# Design review: a minibinder for a glycine cleavage system H protein

This site mixes exposed nonpolar side chains with glutamates and lysines, so a binder has to cover greasy surface without stranding the charges beside it. The target is the probable glycine cleavage system H protein from Candidatus Marsarchaeota, and the binder is a helical miniprotein of 93 residues. Every structure and binding outcome here is computed, not measured.

Target sequence: MTLVPQNLLYSKEHEWLRVDDSQKALCTVGITDYAQAKLGDIVVVELPKVGSRVEFMKPAANIESFKAVSEVYSPITGEVVEVNQKVVQDPGVVNRDPYGEGWLFKVRATKLEEETRLLLDANAYQKLIGEMS

Starting binder: GEEELKAVQLPLALQVREIAKEYGLSMDQRQELLAAALRQARYRHFEAQGGPANEEARREYEREEREDREAQAFKRERKERRLRRERGEEPYR

Backbone model:
């Protein structure tokens, strides 16, 4: 069974968003347990530059496994304020702990309220990946 | 085994990344080069283990091929949905 934490928001393309601080519009982004399982063992992660802008559901990062090279879309528009150097040095952490140590980048959102309404809650995301199985 | 195959495949995957950067390959071109290199490595590893006469090697080869197809389908479907959104054929809900 794939893990789908209840306290996150999800894109249809298997990215998760955690709203860390709604007052400061700070969010964390990663890929879901479903996505890491589909990709297999990850060997390269390429992250956006701190200070750069990312846009809702457009490419922001790249992940390469032994099977595929896949783009990570940003589930939120804003400015990148932090990237996870641990996943650059140890890409396998994305497989082992996709919702914890395997986070990818943090964004100061510029459209937080608008864009989070477009994302799926855990129940809706669970239904989505159940239909794809 | 599986760990021996990954040990052969890792340097190839890293080489493909460096080639893609050096020559400015698109993500599609990078994926095609990677898939070809890794498929060749899987076949050569299978043959080195005795090929069809080795049942364990055959099952490993078949599993790796299936997992490759699943990963490719996953990546392809996501990209196709993004392209449809960009063309206005499927808005993000």
């Amino acid at each position: 069974m794939t893990l789908v934490p209840q306290n996150l928001l999800y894109s249809k393309e298997h990215e998760w968003l955690r709203v860390d601080d709604s007052q400061k519009a700070l969010c964390t982004v990663g890929i879901t347990d479903y996505a890491q399982a589909k990709l297999g063992d990850i060997v390269v992660v390429e992250l956006p530059k701190v200070g750069s802008r990312v846009e809702f559901m457009k490419p922001a990062a790249n992940i390469e496994s032994f099977k595929a090279v896949s783009e990570v879309y940003s589930p939120i528009t804003g400015e990148v304020v932090e990237v996870n150097q641990k996943v650059v040095q140890d890409p396998g952490v994305v497989n082992r702990d996709p919702y914890g140590e395997g986070w990818l980048f943090k964004v100061r959102a510029t459209k937080l309220e608008e864009e989070t309404r477009l994302l799926l809650d855990a129940n809706a995301y669970q239904k989505l990946i159940g239909e794809m199985s | 085994g599986e760990e021996e195959l990954k040990a052969v495949q890792l340097p190839l995957a890293l080489q493909v990344r460096e080639i893609a950067k050096e020559y400015g390959l698109s993500m599609d071109q990078r994926q095609e080069l990677l898939a070809a290199a890794l498929r060749q490595a899987r076949y050569r590893h299978f043959e080195a283990q005795g090929g069809p006469a080795n049942e364990e090697a055959r099952r490993e080869y078949e599993r790796e091929e299936r997992e490759d197809r699943e990963a490719q389908a996953f990546k392809r479907e996501r990209k196709e949905r993004r392209l449809r959104r960009e063309r206005g054929e499927e808005p993000y809900r």

Each step is compared with the working design, the best version up to that point. Residues belong to the binder unless identified as the target's.

## The C-terminal loop

Step 1 puts valine in place of Arg93, the last residue. Basically, this pushes predicted binding nowhere. The arginine only grazes target Lys12 and Leu118, whereas valine rests against that leucine. A small nonpolar contact at the chain's end seems to be worth little, and Arg93 stays.

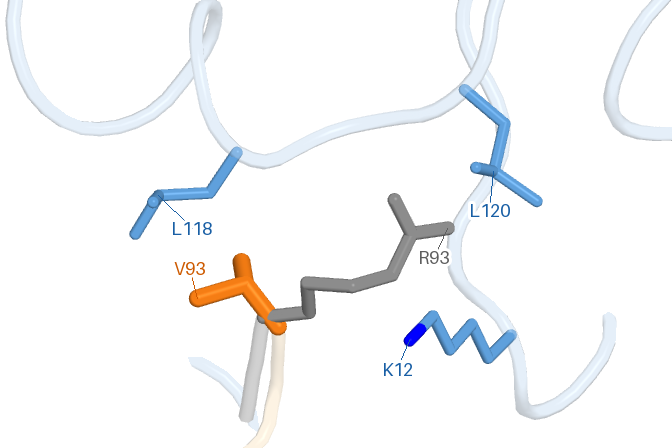
Valine (orange) in place of Arg93 (gray), with target Lys12, Leu118 and Leu120 (blue). These views use one predicted model apiece and draw its polar contacts as dashes; the discussion ignores those that don't recur across predictions.

Under step 2, phenylalanine in place of Tyr92, predicted affinity holds steady. The ring still lies against target Phe56, Met57 and Leu118, but without the hydroxyl it cannot hydrogen bond to the backbone of target Lys12. New contacts from Arg81 and Glu90 to that lysine may compensate. The working design keeps tyrosine.

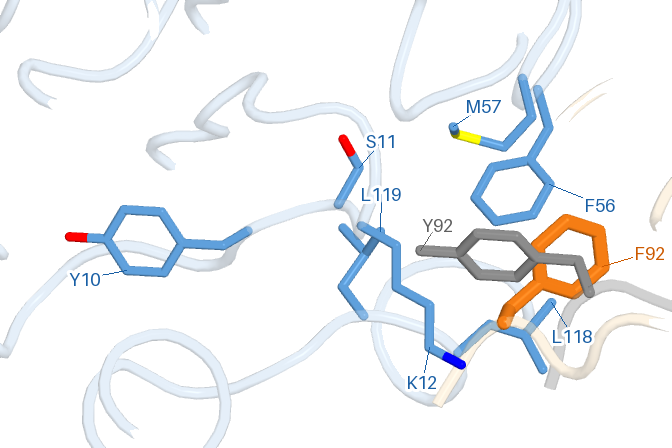
Phenylalanine in place of Tyr92, near target Lys12, Phe56, Met57 and Leu118.

## Helix 3 along the target's strand

Step 3 combines glutamine in place of Lys75 with tyrosine in place of Arg82. With these edits, modelled binding comes out stronger than for the working design. Gln75 keeps the lysine's contact with target Ser70 but not with target Val69. Tyr82 still covers target Pro59 and Tyr73, giving up a hydrogen bond to the latter and a salt bridge to target Glu71.

A ring plausibly suits this proline and tyrosine surface. However, Asp68, Lys79 and Glu86 also gain salt bridges to target Lys67, Glu71 and Lys58, respectively, and neither edit can be credited alone. Both are carried forward.

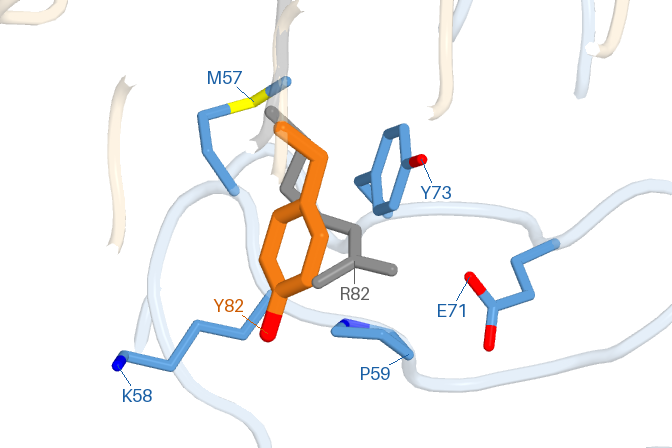
Tyrosine in place of Arg82, near target Lys58, Pro59, Glu71 and Tyr73.

## Helix 1 and the loop

Step 4 assesses isoleucine in place of Ala13, and its predicted binding is stronger than that of the working design. Alanine makes no lasting contact from this spot on helix 1, while isoleucine reaches target Val43 and Phe66. The gain probably comes from burying more of the nonpolar patch that Leu10 already touches. Ile13 is adopted.

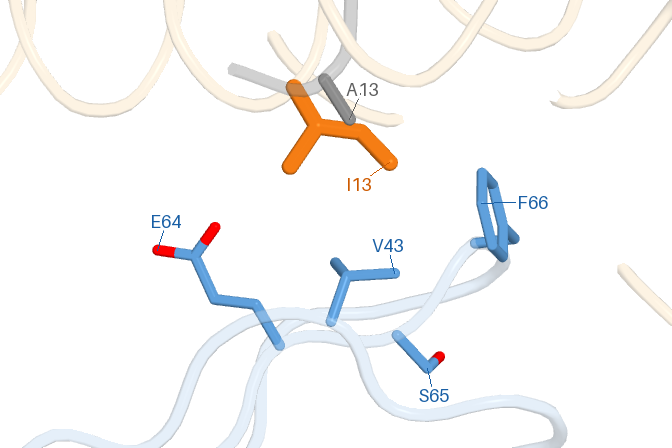
Isoleucine in place of Ala13, with target Val43, Glu64, Ser65 and Phe66.

Once step 5 puts valine in place of Ile13 and arginine in place of Tyr92, the modelled interaction is preserved. Valine still meets target Val43 and Phe66, and also touches target Glu64. Arg92 leaves target Met57 and Leu118 but hydrogen bonds to the backbone of target Phe56, while Arg93 takes over the leucine. Both patches remain occupied, which may explain the tie. Neither edit is kept.

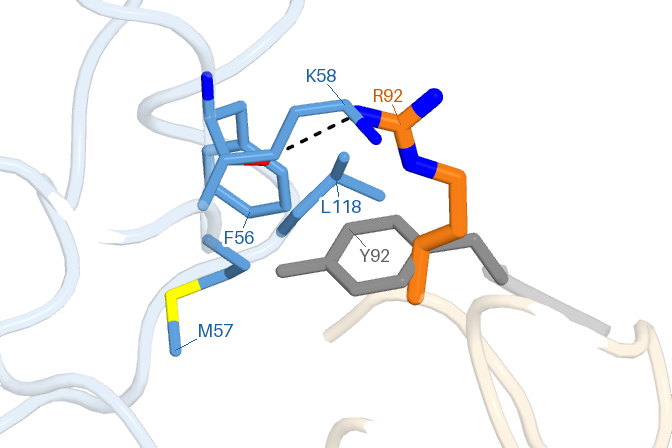
Arginine in place of Tyr92, with target Phe56, Met57, Lys58 and Leu118.

## Arginines on helix 2, helix 3 and the tail

Step 6 puts alanine in place of Arg30. Basically, this pushes predicted binding downward. From helix 2, the arginine forms salt bridges with target Glu46 and Glu64, and alanine reaches neither. Arg17 picks up target Glu64, but apparently cannot make up for the missing positive charge. Arg30 stays.

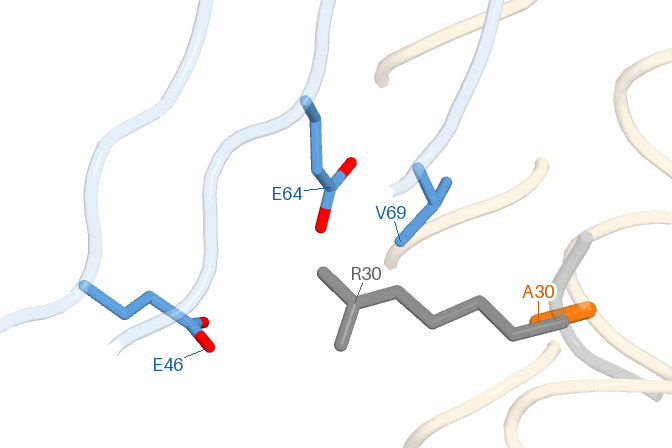
Alanine in place of Arg30, with target Glu46, Glu64 and Val69.

Under step 7, threonine in place of Arg81 on helix 3, computed affinity is about the same. A salt bridge to target Glu13 dwindles to a glancing contact. Arg78 and Arg85 also pair with that glutamate, so this bridge is probably redundant. The edit is set aside.

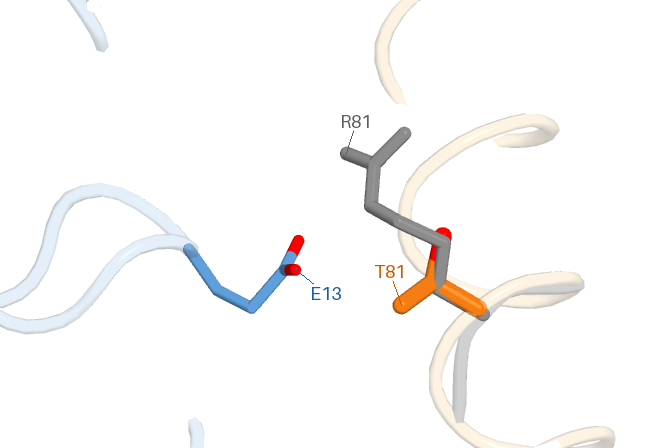
Threonine in place of Arg81, beside target Glu13.

With glutamine in place of Arg93 in step 8, predicted binding comes out about equal to the working design's. Where arginine only brushes target Lys12, glutamine makes a backbone hydrogen bond to it and leans on target Leu118. Such contacts may be fleeting at a free terminus, and the edit is not retained.

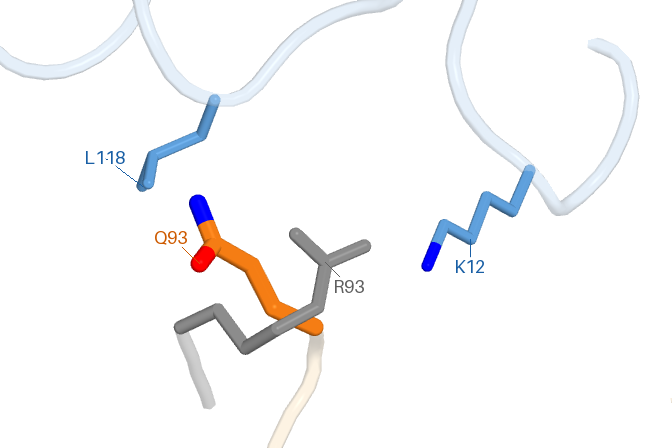
Glutamine in place of Arg93, with the old binder laid onto the new pose beside target Lys12 and Leu118.

The variant in step 9 has glutamate in place of Arg81 and phenylalanine in place of Arg93, and its modelled binding is on par with the working design's. Glu81 turns the salt bridge with target Glu13 into a meeting of like charges, while Phe93 settles on target Leu118. The effects could cancel, though the single edits suggest that both positions are simply tolerant. Both arginines remain.

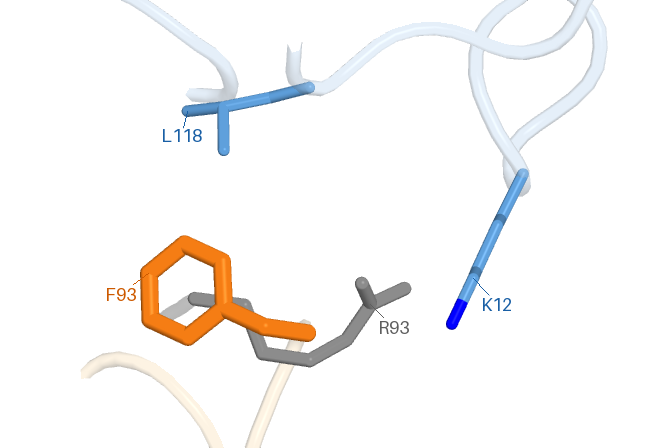
Phenylalanine in place of Arg93, with target Lys12 and Leu118.

## Charged contacts along helices 1 and 3

Once step 10 puts glycine in place of Lys6 and leucine in place of Tyr82, the predicted interaction is undermined. Glycine loses the salt bridge to target Asp41 and most of the contact with target Phe66, and it may also loosen helix 1. Leucine keeps target Pro59 and Tyr73 but misses target Lys58. Either edit could be responsible, and both are dropped.

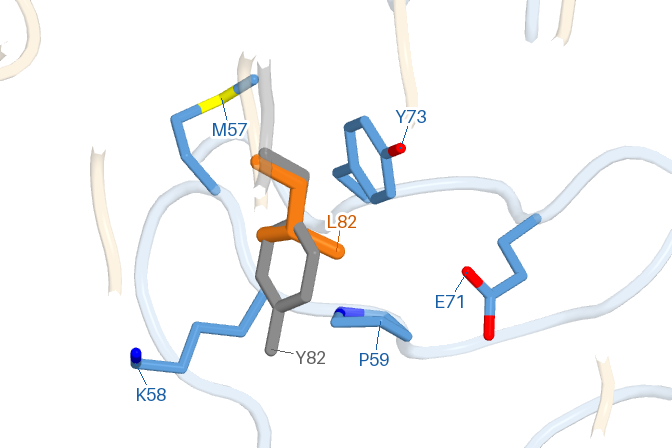
Leucine in place of Tyr82, near target Lys58, Pro59 and Tyr73.

Step 11 pairs histidine in place of Arg17 with alanine in place of Asp68. Basically, the pair pushes computed binding upward. On helix 1, histidine stays against target Val44 and Glu46, exchanging a salt bridge with the latter for a hydrogen bond to target Glu64. On helix 3, alanine gives up a salt bridge to target Lys67. These contacts do not readily explain the gain, although alanine generally favors a helix more than aspartate does. Both edits join the working design.

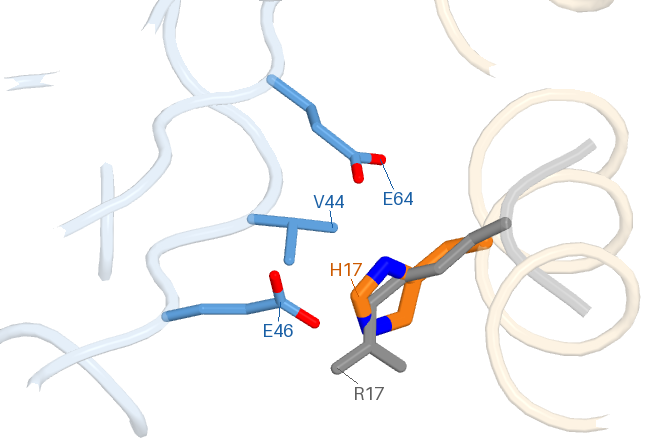
Histidine in place of Arg17, with target Val44, Glu46 and Glu64.

Under step 12, arginine back in place of His17, predicted affinity holds steady. The salt bridge to target Glu46 returns and the hydrogen bond to target Glu64 goes. Since either residue serves here, Ala68 looks the likelier source of the previous gain. His17 remains.

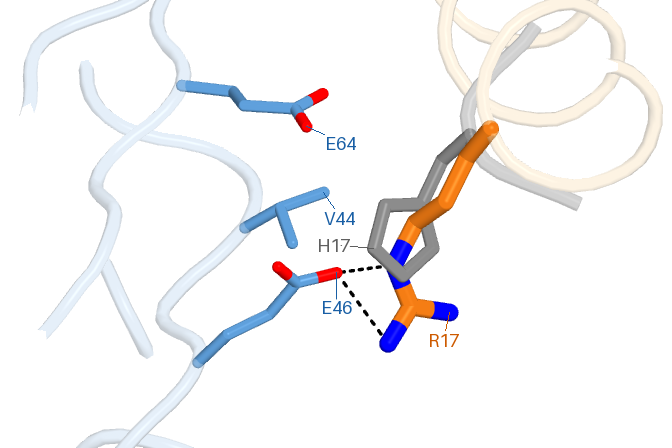
Arginine in place of His17, with target Val44, Glu46 and Glu64.

With step 13, arginine in place of both Glu60 and Tyr92, modelled binding comes out level with the working design. Position 60, on helix 3, has no stable target contact either way. In the loop, Arg92 keeps target Phe56 and trades target Lys12, Met57 and Leu118 for salt bridges to target Glu114 and Glu115. Charge pairing may stand in for the ring's coverage. Neither edit is taken up.

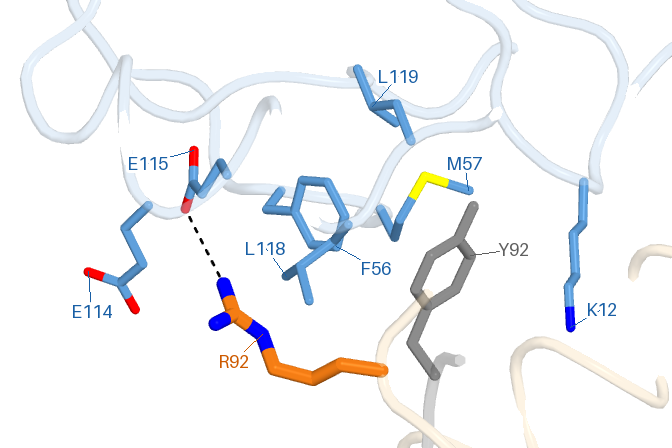
Arginine in place of Tyr92, near target Phe56, Glu114, Glu115 and Leu118.

## Helix 2 and its neighbors

Step 14 assesses phenylalanine in place of Gln31 together with proline in place of the binder's Glu64, and predicted binding is weaker than the working design's. Phenylalanine still touches target Val69 but cannot hydrogen bond to its backbone as glutamine does. Proline removes a salt bridge to target Lys67 and may distort helix 3, where Phe74 loses contact with target Ala35 and Leu39. The two effects cannot be separated, and both edits are discarded.

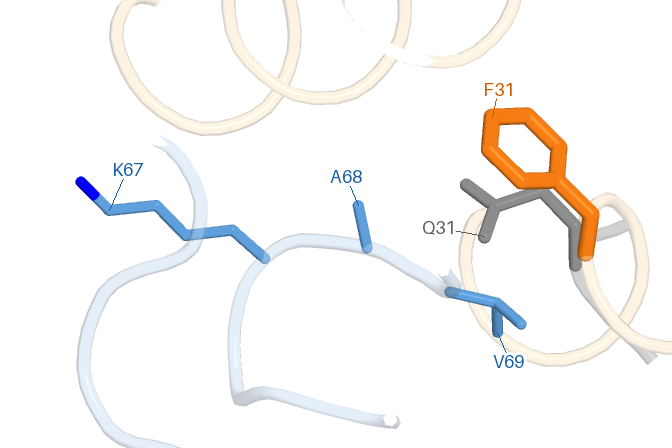
Phenylalanine in place of Gln31, with target Lys67, Ala68 and Val69.

Once step 15 puts lysine in place of Arg30 and arginine in place of Lys79, the computed interaction is preserved. Lys30 keeps the salt bridge to target Glu64 and touches target Val69, but loses target Glu46. On helix 3, Arg79 turns a faint contact with target Glu71 into a salt bridge. Set beside the alanine result, this suggests that positive charge is what counts at position 30, though Arg79 may be compensating. The working design is unchanged.

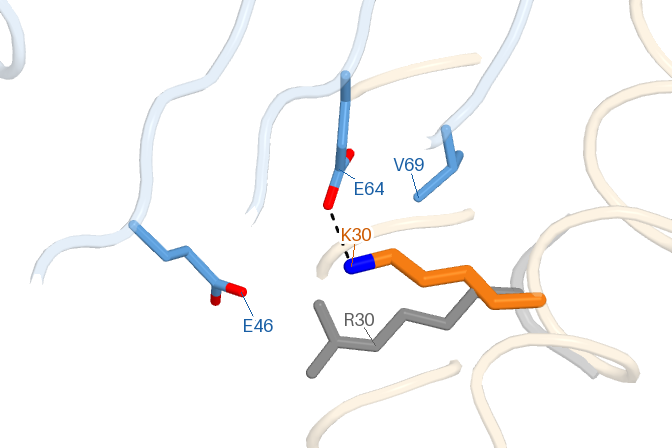
Lysine in place of Arg30, with target Glu46, Glu64 and Val69.

Step 16 puts tyrosine in place of Ile13 on helix 1. Basically, this pushes predicted binding downward. Tyrosine keeps target Val43, adds target Val44 and hydrogen bonds to target Glu64, but loses target Phe66. Isoleucine and valine both touch that phenylalanine, while alanine and tyrosine do not, so covering it seems to matter more than adding contacts nearby. Ile13 stays.

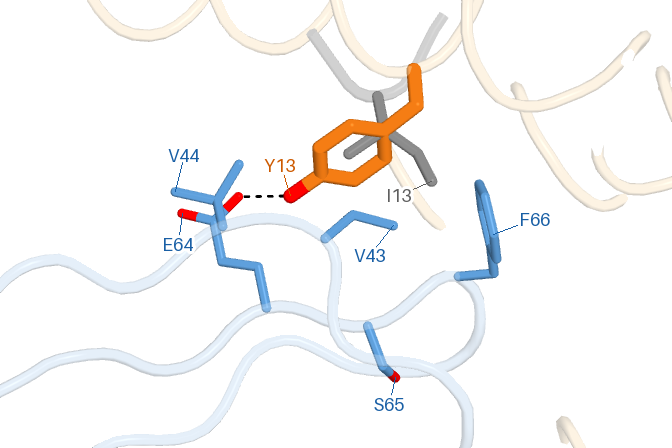
Tyrosine in place of Ile13, near target Val43, Val44, Glu64 and Phe66.

## The binding face of helix 3

Under step 17, tryptophan in place of Phe74, modelled affinity holds steady. Either ring nestles among target His14, Tyr34, Ala35, Lys38 and Leu39. The pocket appears to accept a larger aromatic without rewarding it, and Phe74 is retained.

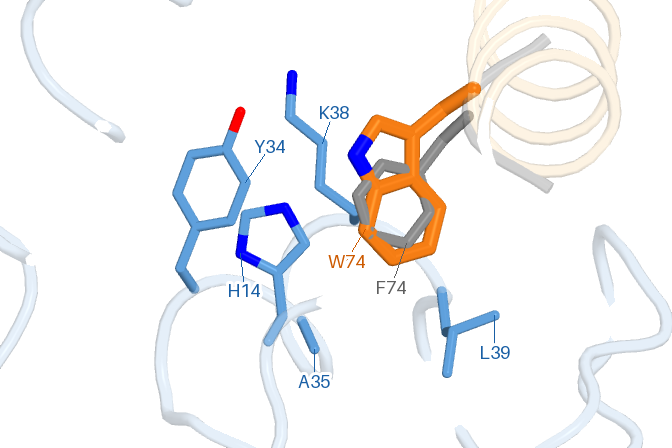
Tryptophan in place of Phe74, among target His14, Tyr34, Ala35, Lys38 and Leu39.

With phenylalanine in place of Arg78 and glutamine in place of Arg93 in step 18, predicted binding comes out about equal to the working design's. Arg78 forms salt bridges with target Glu13 and Glu15, and hydrogen bonds to target Ser70 and the backbone of target Glu13 and Glu71. Phenylalanine merely lies against target Glu13 and His14, while position 93 skims target Lys12 as before. The contacts do not explain why losing this polar network costs so little. Neither edit is kept.

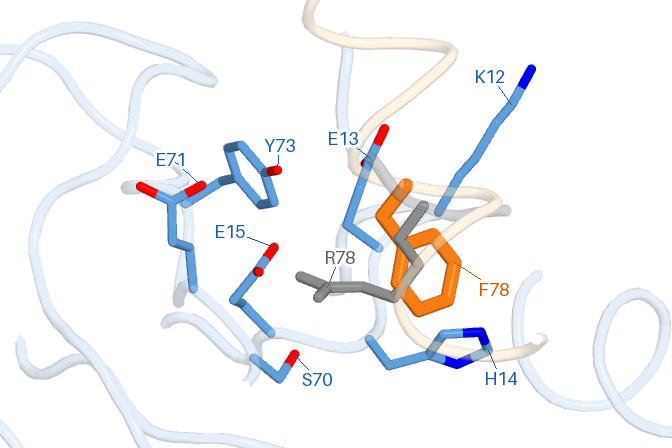
Phenylalanine in place of Arg78, near target Glu13, His14, Glu15, Ser70 and Glu71.

## The interface as a whole

The best design overall is the one from step 11, carrying Ile13, His17, Ala68, Gln75 and Tyr82. It is predicted to bind far better than the starting binder, and its interface is modelled with confidence.

Final binder: GEEELKAVQLPLILQVHEIAKEYGLSMDQRQELLAAALRQARYRHFEAQGGPANEEARREYEREEREAREAQAFQRERKERYLRRERGEEPYR

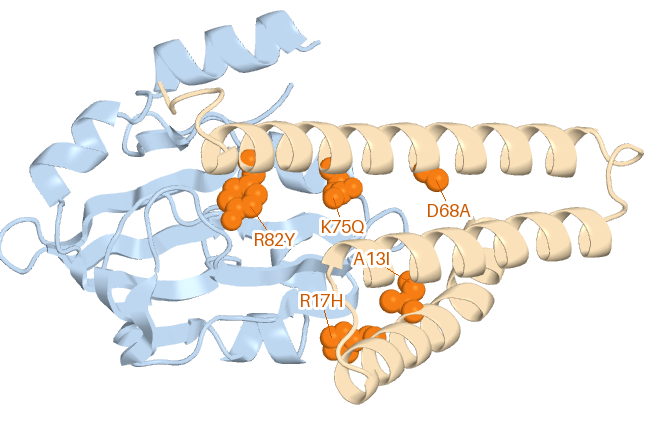
The final complex, with the target pale blue, the binder pale orange and side chains that differ from the start as orange spheres.

The predictions most clearly favor a branched aliphatic side chain at position 13, covering target Val43 and Phe66, and a positive charge at 30, facing target Glu46 and Glu64. Either phenylalanine or tryptophan suits position 74. Paired edits support Gln75 with Tyr82, and Ala68 with either histidine or arginine at 17. Positions 81, 92 and 93 tolerate varied chemistry, and even 78 accepts a ring in the one pairing tried.

The predictions disfavor alanine or tyrosine at 13 and alanine at 30. Less certainly, because these edits come in pairs, they favor keeping Lys6 and the binder's Glu64 for their salt bridges, keeping Gln31 for its hydrogen bond to the target's backbone, and avoiding new glycines or prolines in the contacting helices.